# Substitutions in a minibinder against a Bacteroidota single-stranded DNA-binding protein

The target is a single-stranded DNA-binding protein from Bacteroidota.

Target sequence: MSTSVKNRVQLEGNVGKNPEVKVFENNNKVANFTVATSEYKKNKAGEFITETTWHNISAWGKQAEIAEKTLVKGSRVSIDGKITNRTYTDKEGNKRYFTEIVANEVTLIAKKKKLRRNINFSHGSASSPRAPTPRHGEIY

Starting minibinder: SMYSLKQLKAMLAEVEARMREVERRISRAGGSAELPGLRLAYNRLFFERVDLREMIAEEEAAQ

Structure prediction before any mutation:
């Protein structure tokens, strides 16, 4: 049995920046972008806060073409894909970690999202807990 | 930051050089068995470049 049946991710969220698209000379195409998923919570002071998780997305081939044609910064998108986790050793001998979602299907839901001001910036939870931390909140 | 601005810029230059090498190999691969690994390498380097650019921007802004 293929591991792709047991490794399926579906997310719905907003595109961070316009997808970066590269077309190779052999007609391979890639689109790289991020997707923000958000939850609304109350903190202990009773204030509503937004907790945002950023996901690295890569799409190749036909799905790269769809991302190129349909997604812009702020687009609401549905991603069906698989998660990949890689470790590698840099030239200094340090282990580095990389996580991404390789999209099997990219679906535009809506072209843009209403912007929110004054959300958390990049180091609001700068201690190193393993809980997800928001990336830079440039669009929120 | 664990790294100086000079170190971050050197790391960025290395990633960009590696990306150019991987790009050439992808362009030559033509459906070979090598291509899936090259695609993953490209994706990794792409997002590492994003992270380094953000770290450099933050370091420059702190001055």
């Amino acid at each position: 049995m293929s591991t792709s049946v047991k490794n399926r991710v579906q997310l719905e969220g907003n595109v961070g920046k316009n997808p970066e698209v590269k077309v190779f000379e052999n007609n391979n195409k890639v689109a790289n972008f991020t997707v923000a998923t958000s939850e609304y919570k109350k903190n202990k002071a009773g204030e509503f806060i937004t907790e945002t998780t950023w996901h690295n997305i890569s799409a190749w081939g036909k799905q790269a073409e769809i991302a190129e044609k349909t997604l812009v910064k702020g687009s609401r998108v549905s991603i069906d894909g698989k998660i990949t986790n890689r470790t590698y050793t840099d030239k200094e001998g340090n282990k580095r970690y990389f996580t991404e979602i390789v999209a099997n299907e990219v679906t535009l839901i809506a072209k843009k999202k209403k912007l929110r001001r004054n959300i958390n910036f990049s180091h609001g939870s700068a201690s190193s807990p393993r809980a997800p931390t928001p990336r830079h909140g440039e669009i929120y | 930051s664990m790294y100086s601005l000079k170190q971050l810029k050197a790391m960025l230059a290395e990633v960009e050089a590696r990306m150019r090498e991987v790009e050439r190999r992808i362009s030559r691969a033509g459906g070979s068995a090598e291509l899936p690994g090259l695609r993953l390498a490209y994706n990794r380097l792409f997002f590492e470049r994003v992270d380094l650019r953000e770290m450099i921007a933050e370091e420059e802004a702190a001055q």

All structures and binding outcomes below are predicted by a computer model, and none is measured.

## 1. I26→T

I26→T, in binder helix 1, is predicted to weaken binding greatly. The isoleucine rests against target F24 and forms a backbone hydrogen bond with target N26, whereas the threonine variant cannot be placed reliably. A smaller, more polar side chain probably covers the aromatic ring less well. The starting design remains the parent, the best design so far and the basis of the next variant.

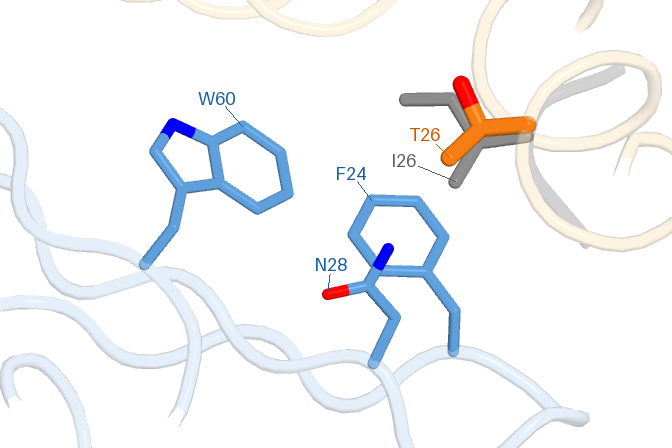
I26→T near target F24, N28 and W60, with the old side chain gray, the new one orange and target residues blue. Only one of the repeated predictions is pictured each time, with dashes for its possible hydrogen bonds; a bond that most other predictions lack is treated as absent in the text.

## 2. A29→M/R39→M/N43→D/E48→D

With A29→M/R39→M/N43→D/E48→D, the design is much less likely to bind, by the model, and the parent stays. The binder shifts, and its M39 keeps contact with target W60 but lacks the arginine's hydrogen bond to N28. Binder D43 still hydrogen-bonds to target S58 and W60, but now puts a negative charge beside E100, a former hydrogen-bond partner. These costs may outweigh a new salt bridge from binder D48 to target R86. Binder M29 only grazes the target.

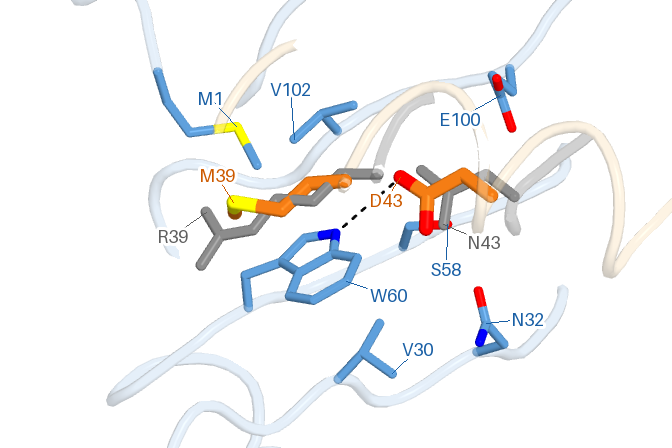
N43→D and R39→M with target residues including S58, W60 and E100.

## 3. L40→D

L40→D, in helix 2, is predicted to strengthen binding and is carried forward. The leucine hardly reaches target R86 and E100, while the aspartate lies against R86 and forms a salt bridge with it. An acid plausibly suits this spot beside an arginine better than a hydrocarbon does. Binder F47 also gains contact with target I57.

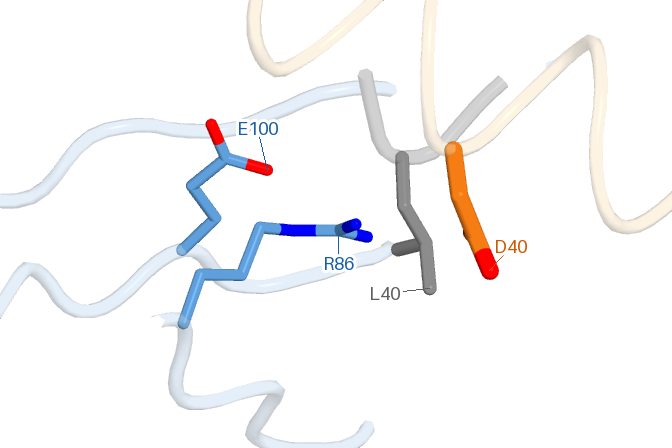
L40→D beside target R86 and E100.

## 4. V50→W

V50→W leaves predicted binding about the same and is not kept. The valine, in helix 2, has no consistent partner, and the larger tryptophan reaches target K17 and T34. Added contact at this position brings no evident benefit.

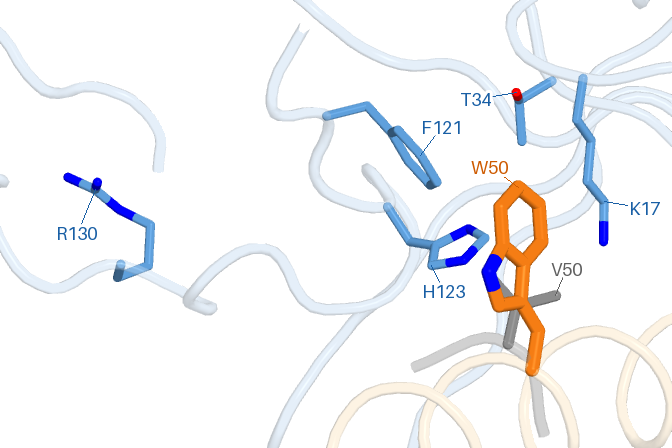
V50→W with target residues including K17 and T34.

## 5. R20→E/A41→D/F47→W

The R20→E/A41→D/F47→W variant is predicted to bind better and becomes the parent. In helix 2, F47 contacts target N32, N56 and I57. Its replacement covers target N32, F33, T34, N56 and F98 and hydrogen-bonds to S58 and E100. Elsewhere, binder Y3 gains a hydrogen bond to target N94, and binder D51 a salt bridge to target R96. Binder E20 and D41 make no stable contact, so the broad indole with its NH donor is the likeliest contributor, although it is not tested alone.

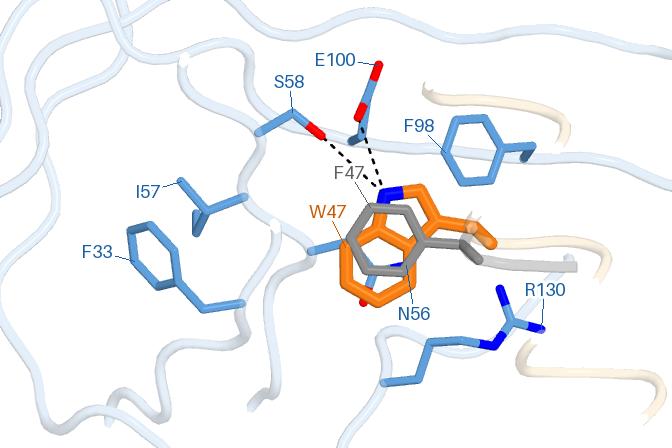
F47→W with target residues including F33, N56, S58, F98 and E100.

## 6. E23→Q/R39→G/Y42→F/E48→N

E23→Q/R39→G/Y42→F/E48→N is predicted to weaken binding sharply and is discarded. In the parent, binder E23 pairs with target K22, and binder R39 contacts target N28 and W60. Binder Y42 sits against target F24, V30 and W60, and binder E48 against target Y88. The variant has no dependable bound arrangement, so the losses of charge, of the arginine side chain and of the tyrosine hydroxyl cannot be traced through new contacts.

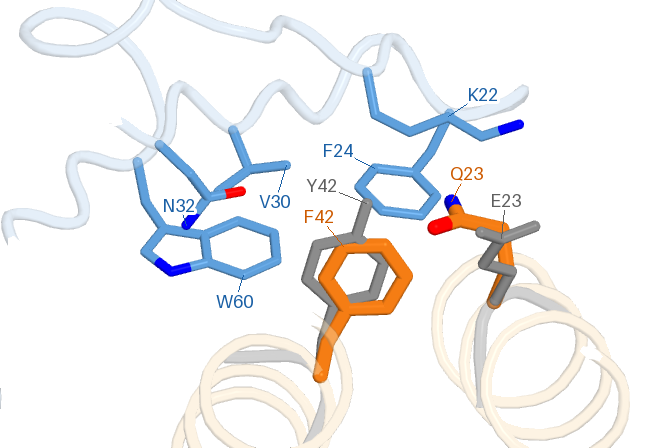
Y42→F and E23→Q laid onto the parent's pose, near target K22, F24, V30 and W60.

## 7. Y3→H/F46→Y/E48→L/R49→K

By the model, Y3→H/F46→Y/E48→L/R49→K is about as likely to bind as the parent, which is retained. Binder loop position 3 loses its hydrogen bonds to target D90 and N94, and binder position 49 loses its salt bridge to target E20. Binder Y46, however, adds a hydrogen bond to that same glutamate, and binder L48 preserves contact with target Y88. Gains and losses may cancel.

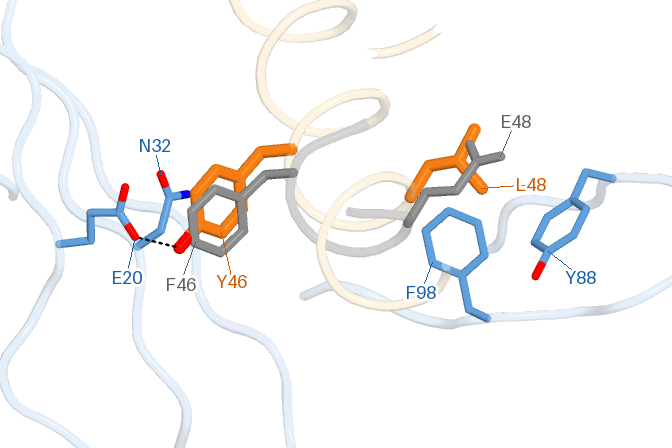
F46→Y and E48→L with target E20, N32, Y88 and F98.

## 8. E16→K

Predicted binding is essentially unchanged by E16→K, and the parent stands. Neither side chain engages the target steadily from this helix 1 position, which probably explains why charge reversal is tolerated.

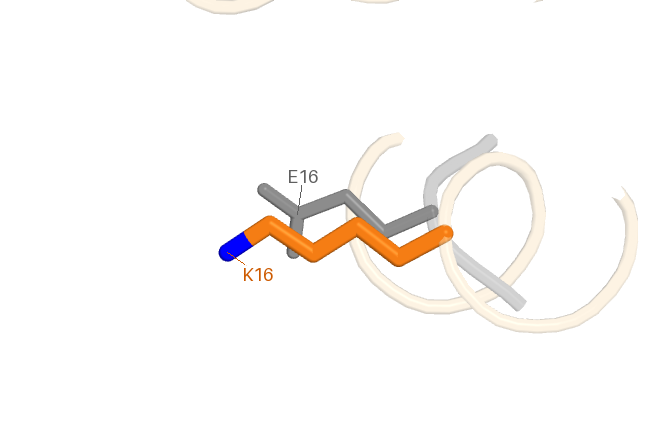
E16→K, with no target residue near enough to draw.

## 9. N43→Y/R44→T/D51→A/E54→K

The N43→Y/R44→T/D51→A/E54→K variant is predicted to bind far worse and is dropped. In the parent's helix 2, N43 hydrogen-bonds to target S58, W60 and E100, and binder D51 forms salt bridges with target R96 and R130. Binder R44 and E54 make only marginal contact. The model finds no convincing placement for the variant. A bulky tyrosine may not fit the asparagine's polar site, and alanine cannot form salt bridges, but neither effect is isolated.

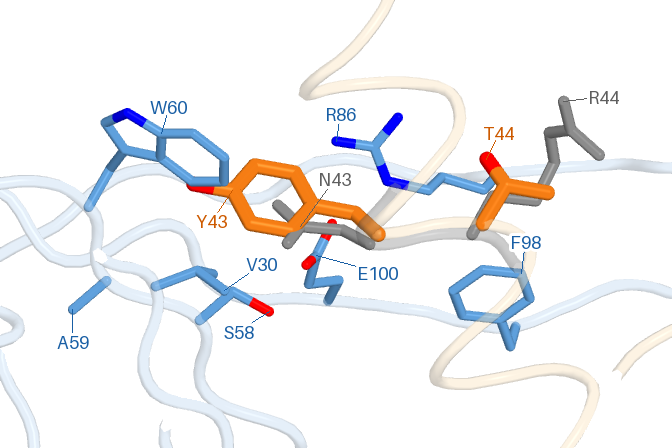
N43→Y and R44→T with target residues including S58, W60, F98 and E100.

## 10. E23→D/I26→N/R39→V/F46→I

E23→D/I26→N/R39→V/F46→I makes the design far less likely to bind, by the model, and is not adopted. Binder D23 keeps the salt bridge to target K22 but loses contact with F24. Binder N26 still touches target F24 and hydrogen-bonds to the backbone of V23 and E25, but no longer reaches W60. Binder V39 gives up the hydrogen bond to target N28, and binder I46 the contact with target E20. As the binder shifts, its Y42 stops packing against target W60 and its N43 loses a hydrogen bond there. A looser hold on this tryptophan may contribute to the decline.

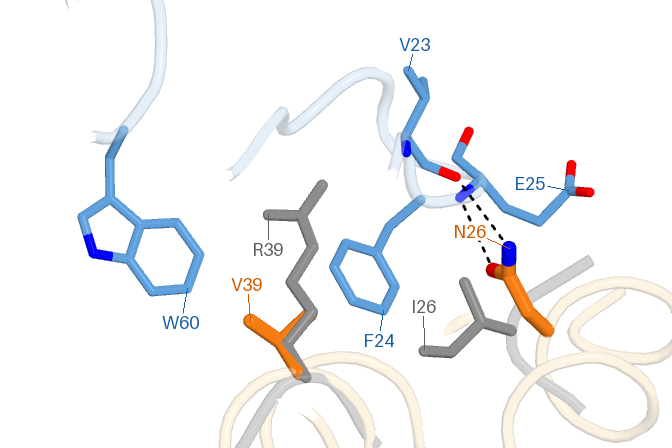
I26→N and R39→V near target V23, F24, E25 and W60, with the parent laid onto the new pose.

## 11. R49→Q

R49→Q, in helix 2, is predicted to weaken binding and is set aside. The arginine forms a salt bridge with target E20, whereas the shorter, neutral glutamine has no lasting contact. Loss of this pair is the likely cause. Variant 7 also loses it, without a net penalty, perhaps because binder Y46 there gives the glutamate another partner.

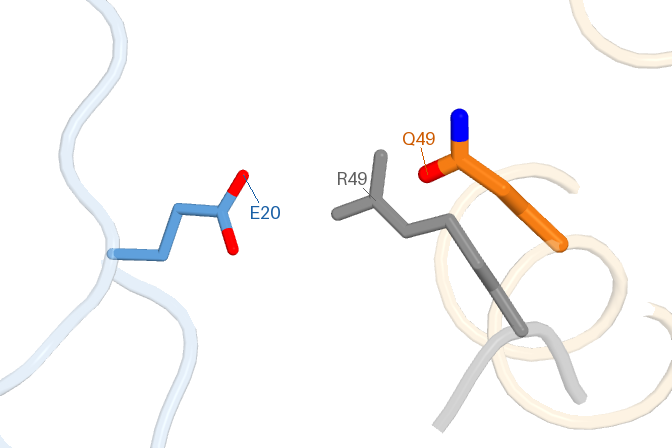
R49→Q beside target E20.

## 12. E23→H

With E23→H, in helix 1, the design is predicted to bind worse, so the parent is kept. Histidine still lies against target K22 and F24, but a hydrogen bond replaces the salt bridge to the lysine. Since packing survives, the negative charge itself appears to be useful.

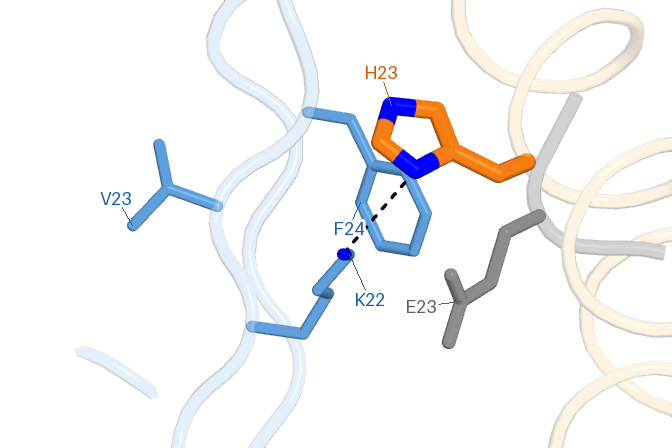
E23→H with target K22, V23 and F24.

## 13. R39→Y/E48→Y/E54→N

R39→Y/E48→Y/E54→N has little effect on predicted binding and is not carried forward. Binder Y39 retains the contacts with target N28 and W60 and adds F24 and N26. Binder Y48 spreads across target Y88, R96 and F98, while binder N54 only brushes the target's C-terminal end. The binder also moves, and its Y42 loses target V30 and W60, so the new aromatic contacts may merely replace old ones.

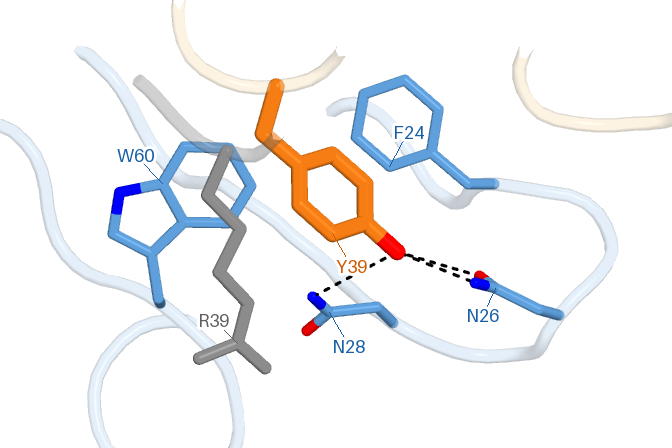
R39→Y with target F24, N26, N28 and W60.

## 14. E23→F/S27→D/F46→R/W47→F

Much weaker binding is predicted for E23→F/S27→D/F46→R/W47→F, and the parent is unchanged. The variant's position on the target is uncertain. It lacks the acid that pairs with target K22 and the serine that hydrogen-bonds to the backbone of target E25. It also replaces the ring against target E20 and N32, and the tryptophan that bonds to target S58 and E100. Variants 5 and 12 suggest that the substitutions at binder positions 47 and 23 contribute, though their shares are unknown.

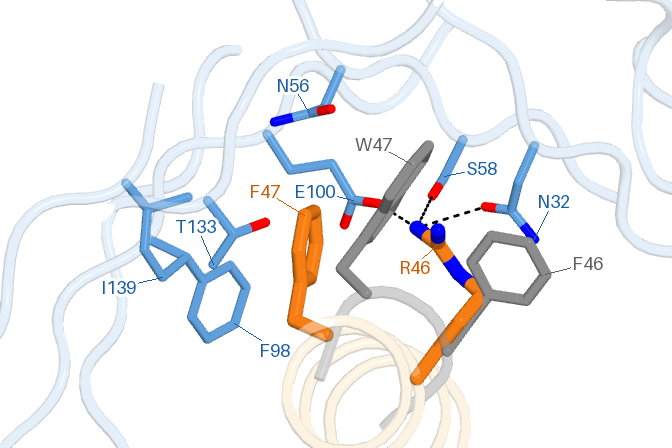
W47→F and F46→R with target residues including N32, N56, S58 and E100.

## 15. E16→K/A17→P/R18→V/R44→M

The E16→K/A17→P/R18→V/R44→M variant is more likely to bind, by the model, and becomes the parent. Binder R44 only skims target Y88 and F98, whereas the methionine settles against target R86 and F98. The salt bridge to R86 passes from binder D40, which now makes a backbone hydrogen bond there, to binder D41. Binder E14 also gains a salt bridge to target K91.

A flexible, uncharged side chain plausibly suits the surface beside target R86 better than a second arginine. Still, methionine cannot take sole credit: the three helix 1 substitutions make no steady target contact but could reshape the helix, and only E16→K has been tested alone.

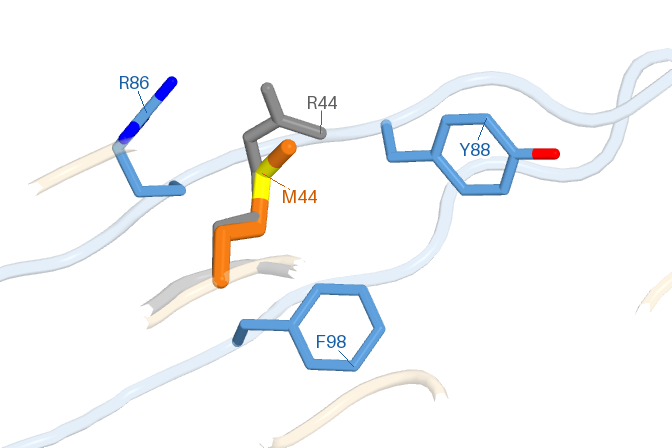
R44→M with target R86, Y88 and F98.

## 16. G30→H

The G30→H variant is predicted to bind about as well as the parent and is not retained. Glycine and histidine alike make only glancing contact with target N26 from this binder loop, so the added ring seems to offer little.

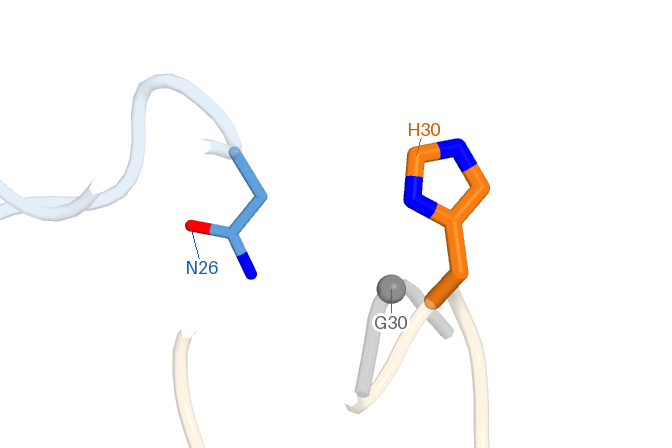
G30→H near target N26.

## Final design and what the predictions favor

The best design is variant 15, which carries E16→K/A17→P/R18→V/R20→E/L40→D/A41→D/R44→M/F47→W. It is predicted to bind far better than the starting design, with a confidently modelled interface.

Final sequence: SMYSLKQLKAMLAEVKPVMEEVERRISRAGGSAELPGLRDDYNMLFWERVDLREMIAEEEAAQ

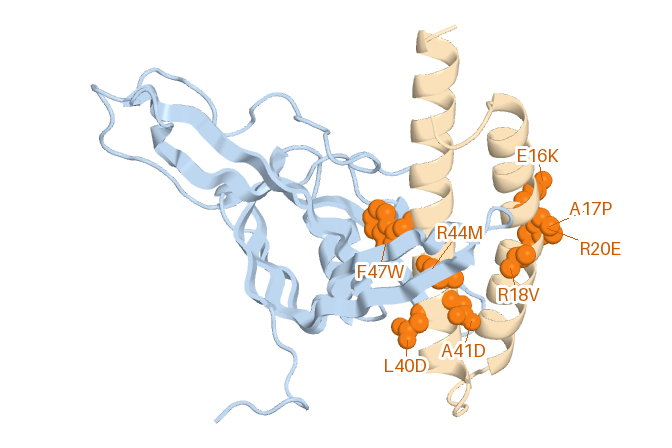
The final complex, with the target pale blue, the binder pale orange and side chains that differ from the start as orange spheres.

The predictions favor a binder whose helix 2 lies across the target's strands. Its central contacts come from tyrosine at 42 against target F24, V30 and W60, a small, neutral amide at 43 bonding to target S58, W60 and E100, an aromatic ring at 46 by target N32, and tryptophan at 47. Acids at binder positions 40 and 41 and methionine at 44 suit the region around target R86. Binder position 39 appears to accept arginine or tyrosine, both of which reach target N28 and W60. Most of these preferences are inferred from combined substitutions.

Single substitutions support aspartate at binder position 40, hydrophobic isoleucine at 26 against target F24, glutamate at 23 opposite target K22, and arginine at 49 opposite target E20. Those tried at binder positions 16, 30 and 50 make little difference. The predictions disfavor small polar residues at binder position 26 and uncompensated loss of the salt bridges from 23 and 49. Less certainly, they disfavor an acid or a bulky ring at binder position 43.